Student: The target is a bacterial HicB-like antitoxin of toxin-antitoxin system domain-containing protein.

Target sequence: MKIKAIIHSAEEGGYWAEVPALPGCITEGDSMDEIINNLEDAIKGWLEVANQSQKLDPLSKVVEIVI

Starting nanobody: QVQLVESGGGLVQAGDSLRLSCAASGRTLSDYPMAWFRQAPGKEREFVAAILRSGRTTYYADSVRGRFTISKDNAKNTVNLRMNSLKSEDTAIYYCAAREGHHFYVNFGALPDIYWGQGTQVTVSS

The predicted pose of the binder on its target:
């Protein structure tokens, strides 16, 4: 599965990035290699947090799907 | 371990400005993404603004974008939130937060490894 990120060049050098599908997933890096690695970590962390804080209707079921 | 203390809250009128400060001890803020959250009575804590380790990358909640400015002062080891054009809906307890890493997530307030300050009250009367 692929997810799109937007990488912006900073005037002072380096990069920052956002992930449109994951609001508020923000990172930065000093090189393209670094920001790609930071994006991978940021996307995983964002999704992990989203999975933790669920309030459940007593009539609802939770299942875990491996992708 | 980092300890965070907020200051600068108070009672103001709508349209006024305030500056909040978050002082850190135990560790250097240059190592941390930092954020401000707020909690109004009867509501869940919500994200306000974030600044990454470099101090150049910032992100704001839509409700405060253009009115609030987050900045770091590495010499004083503080993070500041300048709040302009305050509205009654900005009334809340404001919390400073830090987390190790290079990233920010607006929902990271639910993580167990977040360092939180004790909060400072901001009250905006109409």
């Amino acid at each position: 599965m692929k997810i799109k990120a937007i990488i912006h060049s900073a005037e002072e050098g380096g990069y920052w990035a956002e992930v449109p599908a994951l609001p508020g997933c923000i990172t930065e890096g000093d090189s393209m290699d670094e920001i790609i690695n930071n994006l991978e970590d940021a996307i995983k962390g964002w999704l992990e947090v989203a999975n933790q804080s669920q309030k459940l209707d007593p009539l609802s079921k939770v299942v875990e799907i491996v992708i | 371990q980092v300890q965070l203390v907020e200051s600068g809250g108070g009672l103001v009128q709508a349209g006024d400005s305030l500056r909040l400060s978050c002082a850190a001890s135990g560790r250097t803020l240059s190592d941390y993404p930092m954020a401000w959250f707020r909690q109004a009575p009867g509501k869940e804590r919500e994200f306000v603004a974030a600044i990454l380790r470099s101090g150049r990358t910032t992100y704001y909640a839509d409700s405060v974008r253009g009115r609030f400015t987050i900045s770091k002062d590495n010499a004083k080891n503080t993070v500041n939130l300048r709040m302009n054009s305050l509205k009654s809906e900005d009334t809340a307890i404001y919390y400073c937060a830090a987390r190790e890493g290079h990233h920010f997530y607006v929902n990271f307030g639910a993580l167990p490894d977040i360092y939180w300050g004790q909060g400072t009250q901001v009250t905006v009367s109409s």

Tutor: All structures and binding effects here are model predictions, not laboratory measurements.

Student: Numbering sequentially along each chain, the first step changes the nanobody's H to T at position 103 and F to Y at position 104. What happens?

Tutor: A predicted gain, and this becomes the working design. In CDR3, H103 hydrogen-bonds to target T27 and touches N38, D41 and A42. The smaller T103 stays against target N38 and D41, hydrogen-bonding to the latter. Y104 lacks F104's backbone bond to target I26. Neither replacement can be credited alone.

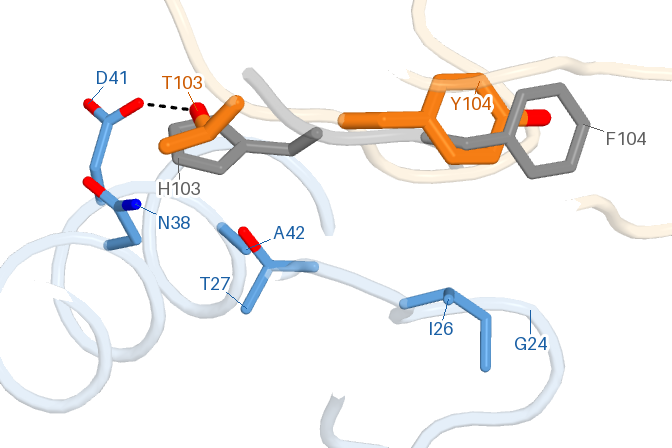
Replacements H to T at position 103 and F to Y at position 104, old side chains gray and new orange, with target residues including I26, N38 and D41 in blue. Throughout, dashed lines are the polar contacts of just the one model drawn; the text follows the consensus of the predictions, so the two can differ.

Student: What about L to S at position 52?

Tutor: That gives a predicted loss. In CDR2, L52 lies across target strand residues I26, T27 and E28. Serine reaches only E28, and its new hydrogen bond there apparently cannot repay the lost nonpolar contact.

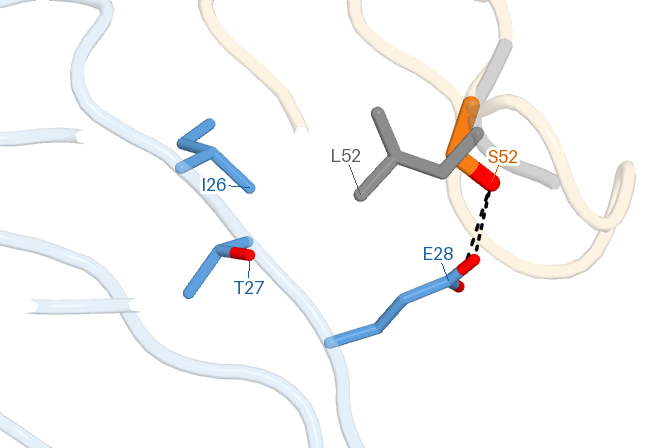
L to S at position 52, beside target I26, T27 and E28.

Student: And T to F at position 57?

Tutor: A loss is predicted. Phenylalanine lacks the hydroxyl that bonds T57 to target E28, but this complex cannot be modelled reliably, so the cause is uncertain.

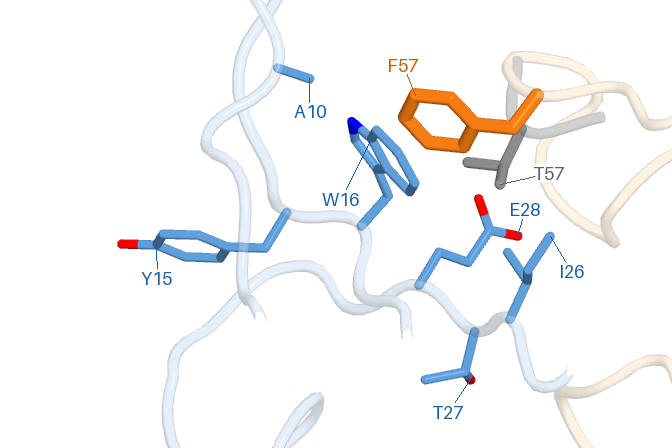
T to F at position 57, near target W16 and E28.

Student: Suppose we combine R to G at position 56, Y to F at position 105 and L to V at position 111?

Tutor: Together they bring a predicted loss. Beforehand, R56 forms a salt bridge with target E12, while Y105 and L111 rest on the target helix. Glycine cannot keep that bridge, but without a dependable structure the blame stays unassigned.

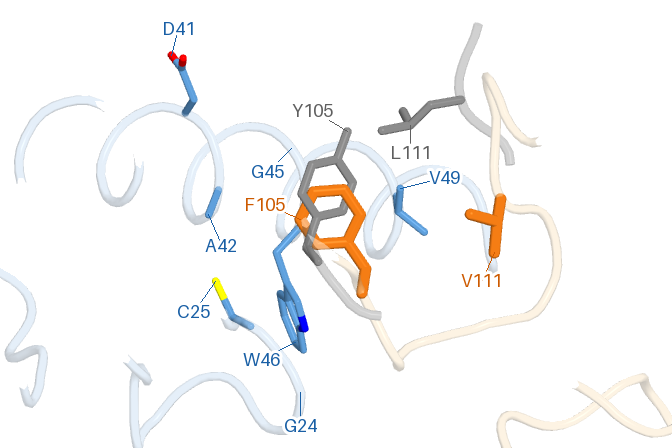
Y to F at position 105 and L to V at position 111, near target W46 and V49.

Student: How about Y to R at position 59, R to K at position 99 and A to K at position 110?

Tutor: The prediction is a loss. Position 59 keeps target I26 and trades G24 for W16, while positions 99 and 110 make little or no contact either way. Binder Y105 gains a backbone bond to target I26 but leaves W46, which may be costly.

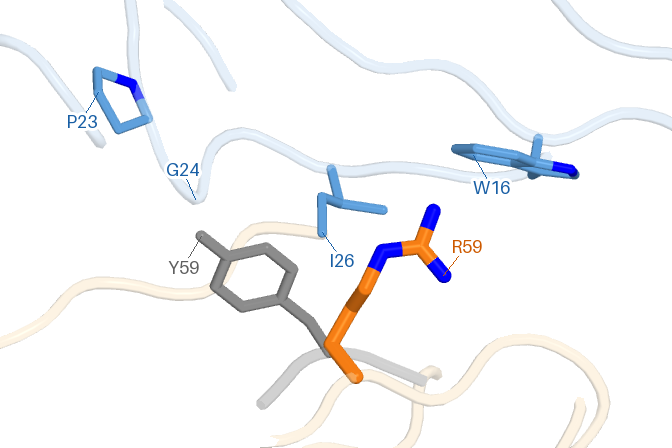
Y to R at position 59, near target W16, G24 and I26.

Student: What comes of P to S at position 33, T to F at position 57 and G to Q at position 109?

Tutor: A large predicted gain, so all three enter the working design. Where threonine bonded to target E28, the F57 ring spreads over target A10, G14, Y15, W16 and E28. Binder H102 also gains hydrogen bonds to E28. Burying the ring plausibly helps, yet that replacement loses on its own. One or both companions therefore seem to matter, although neither steadily touches the target and the contacts do not explain how.

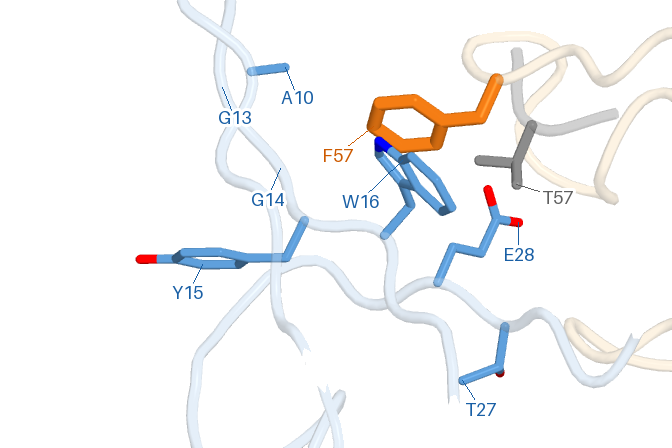
T to F at position 57, near target A10, Y15, W16 and E28.

Student: Then F to E at position 57?

Tutor: The predicted loss is large. Of the ring's contacts, glutamate retains only target W16. It probably covers this patch poorly, and it brings negative charge near target E28.

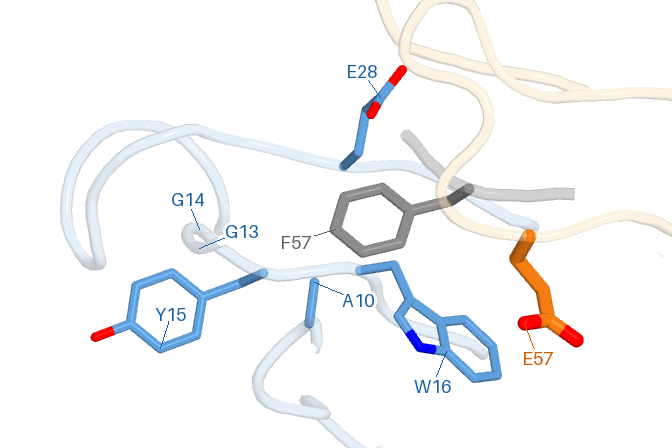
F to E at position 57, near target W16 and E28.

Student: What of H to T at position 102 with L to V at position 111?

Tutor: Predicted binding is essentially unchanged, and the working design stays. T102 preserves histidine's backbone bonds to target T27 and E28, exchanging a side-chain bond to E28 for bonds to T27 and N38. Valine, like leucine, touches target V49.

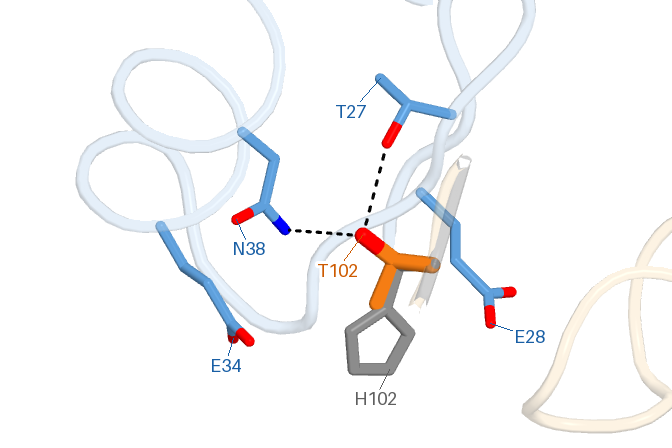
H to T at position 102, near target T27, E28 and N38.

Student: And Y to L at position 59 with F to Q at position 108?

Tutor: This step produces a large predicted loss. Y59 touches target W16 and I26, whereas leucine reaches only I26. F108 covers target W46, V49 and A50, whereas polar glutamine gives up A50. Both largely nonpolar patches lose an aromatic partner, and either could matter.

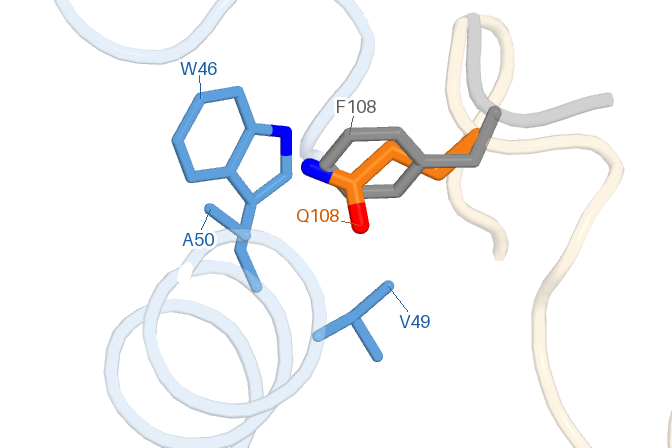
F to Q at position 108, near target W46, V49 and A50.

Student: What does Y to F at position 105 do alone?

Tutor: It leads to a predicted loss. The ring still sits against target C25, A42, G45 and W46, and adds V49, but tyrosine's hydrogen bonds to the backbone of A42 and W46 disappear. That suggests the hydroxyl helps anchor the ring.

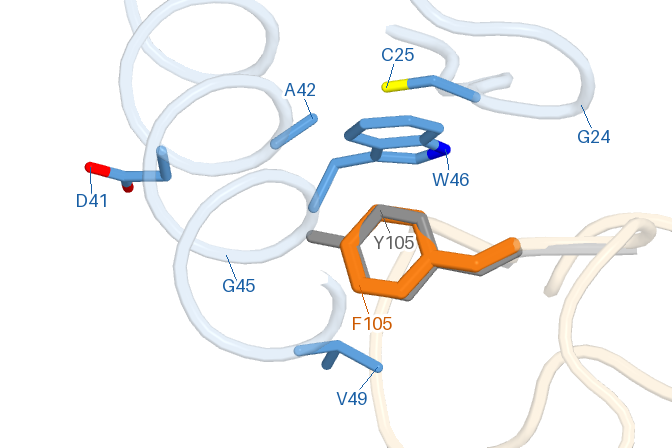
Y to F at position 105, near target A42, G45 and W46.

Student: Take Y to H at position 59, Y to F at position 105 and V to R at position 106.

Tutor: A large loss is predicted. H59 keeps tyrosine's partners, but F105 again lacks the hydroxyl bonds. R106 holds valine's backbone bond to target G24 while losing its snug fit against G24 and I26. Binder H102 also loses its backbone bond to target E28, so several costs may add up.

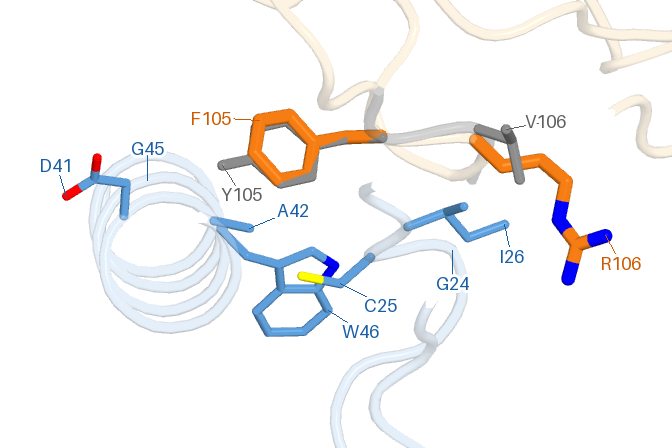
Y to F at position 105 and V to R at position 106, near target G24, I26 and W46.

Student: How do Y to R at position 105 and L to F at position 111 fare?

Tutor: They show a large predicted loss. Arginine lies along target A42, G45 and W46 without tyrosine's hydrogen bonds or C25 contact. F111 loses leucine's hold on target V49, and binder F108 leaves target W46. The helix seems less well covered.

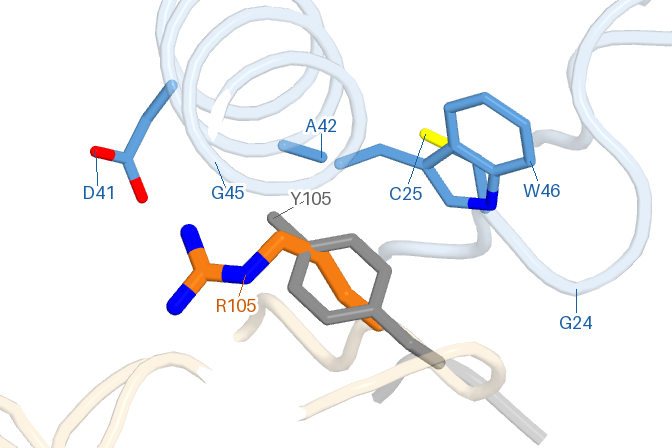
Y to R at position 105, near target C25, A42 and W46.

Student: And Y to F at position 59?

Tutor: A predicted gain, which the working design adopts. Both rings touch target W16 and I26, so the contacts do not explain the difference. Perhaps this nonpolar patch prefers a ring with no hydroxyl to accommodate.

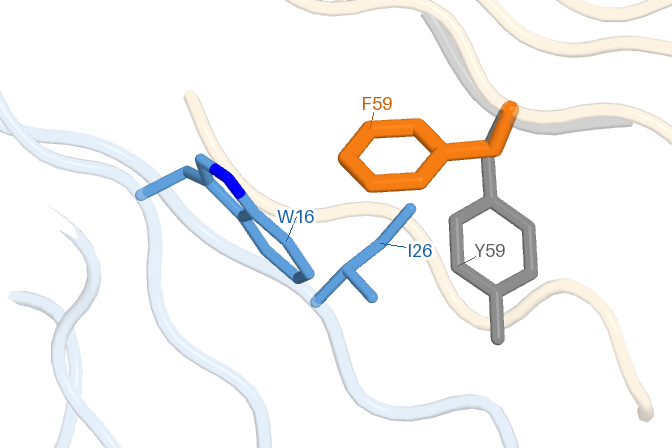
Y to F at position 59, beside target W16 and I26.

Student: What about L to I at position 52?

Tutor: The result is a large predicted loss. Leucine spans target I26, T27 and E28, while the isoleucine variant has no trustworthy placement. Branching closer to the backbone may fit this strand badly, though that is conjecture.

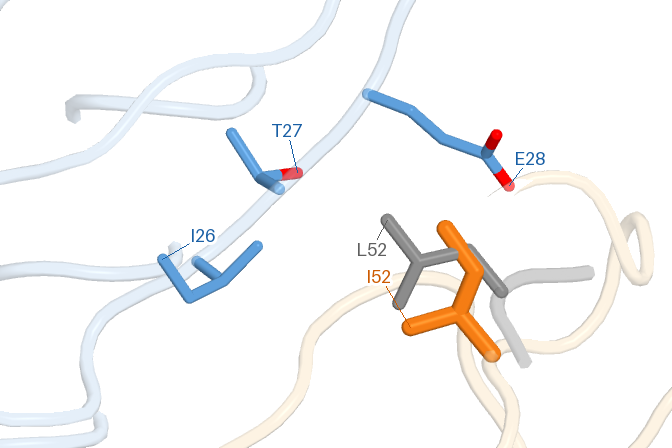
L to I at position 52, near target I26, T27 and E28.

Student: Consider L to S at position 52, F to I at position 57 and Y to F at position 105.

Tutor: They amount to a large predicted loss, with the new contacts unclear. The replacements at 52 and 105 each lose alone in earlier steps, and isoleucine removes the ring covering target A10, Y15 and W16. Their shares cannot be separated.

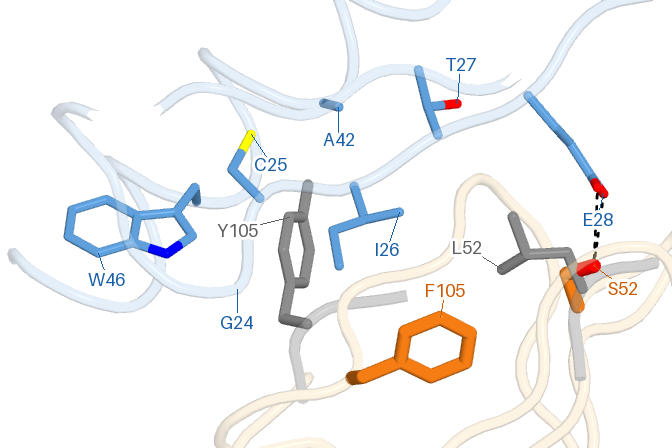
Y to F at position 105 and L to S at position 52, near target I26, E28 and W46.

Student: And L to H at position 52, Y to F at position 104 and N to I at position 107?

Tutor: Here the model predicts a large loss and leaves the binding geometry unresolved. Histidine puts a polar ring where leucine meets the target strand. Isoleucine cannot reproduce N107's hydrogen bond to the backbone of target P23, whereas phenylalanine could in principle keep Y104's backbone bond to target I26. No single cause is isolated.

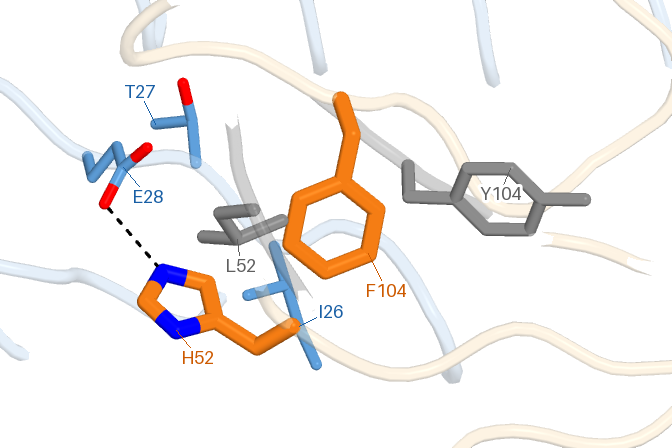
L to H at position 52 and Y to F at position 104, near target I26, T27 and E28.

Student: Which design comes out best overall?

Tutor: The working design carrying S33, F57, F59, T103, Y104 and Q109, a large predicted gain over the start, with a confidently modelled interface.

Its sequence: QVQLVESGGGLVQAGDSLRLSCAASGRTLSDYSMAWFRQAPGKEREFVAAILRSGRFTFYADSVRGRFTISKDNAKNTVNLRMNSLKSEDTAIYYCAAREGHTYYVNFQALPDIYWGQGTQVTVSS

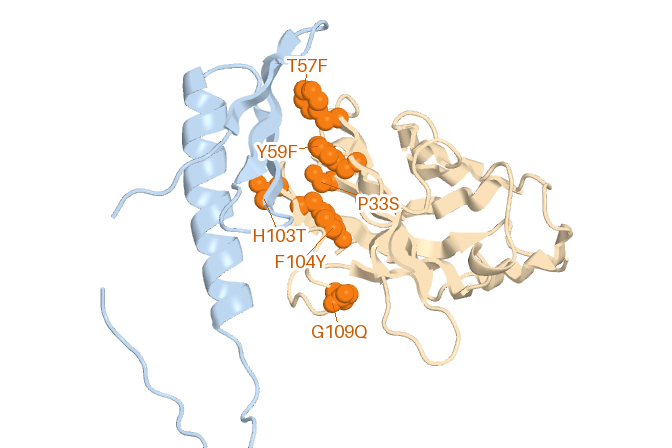
The whole final complex, target pale blue and binder pale orange, with side chains that differ from the start as orange spheres.

Student: So what does this target want from a binder?

Tutor: The predictions favor nonpolar cover for the target's strands: binder L52 over I26 to E28, F59 against W16 and I26, and F57 over A10, Y15 and W16, the last favored when introduced with S33 and Q109. Binder S54 hydrogen-bonds to target E28, and R56 pairs with target D30.

In CDR3, binder positions 102, 104 and 106 make backbone bonds to target E28, I26 and G24, with histidine or threonine apparently acceptable at 102. The small polar T103 and N107 bond to target T27 and P23. Against the target helix, the predictions favor tyrosine at 105, hydroxyl included, and, less certainly, phenylalanine at 108 and an aliphatic side chain at 111.

They disfavor serine or even isoleucine at 52, glutamate at 57 and phenylalanine at 105. Arginine at 105 or 106 also looks worth avoiding, though that evidence comes only from combined replacements.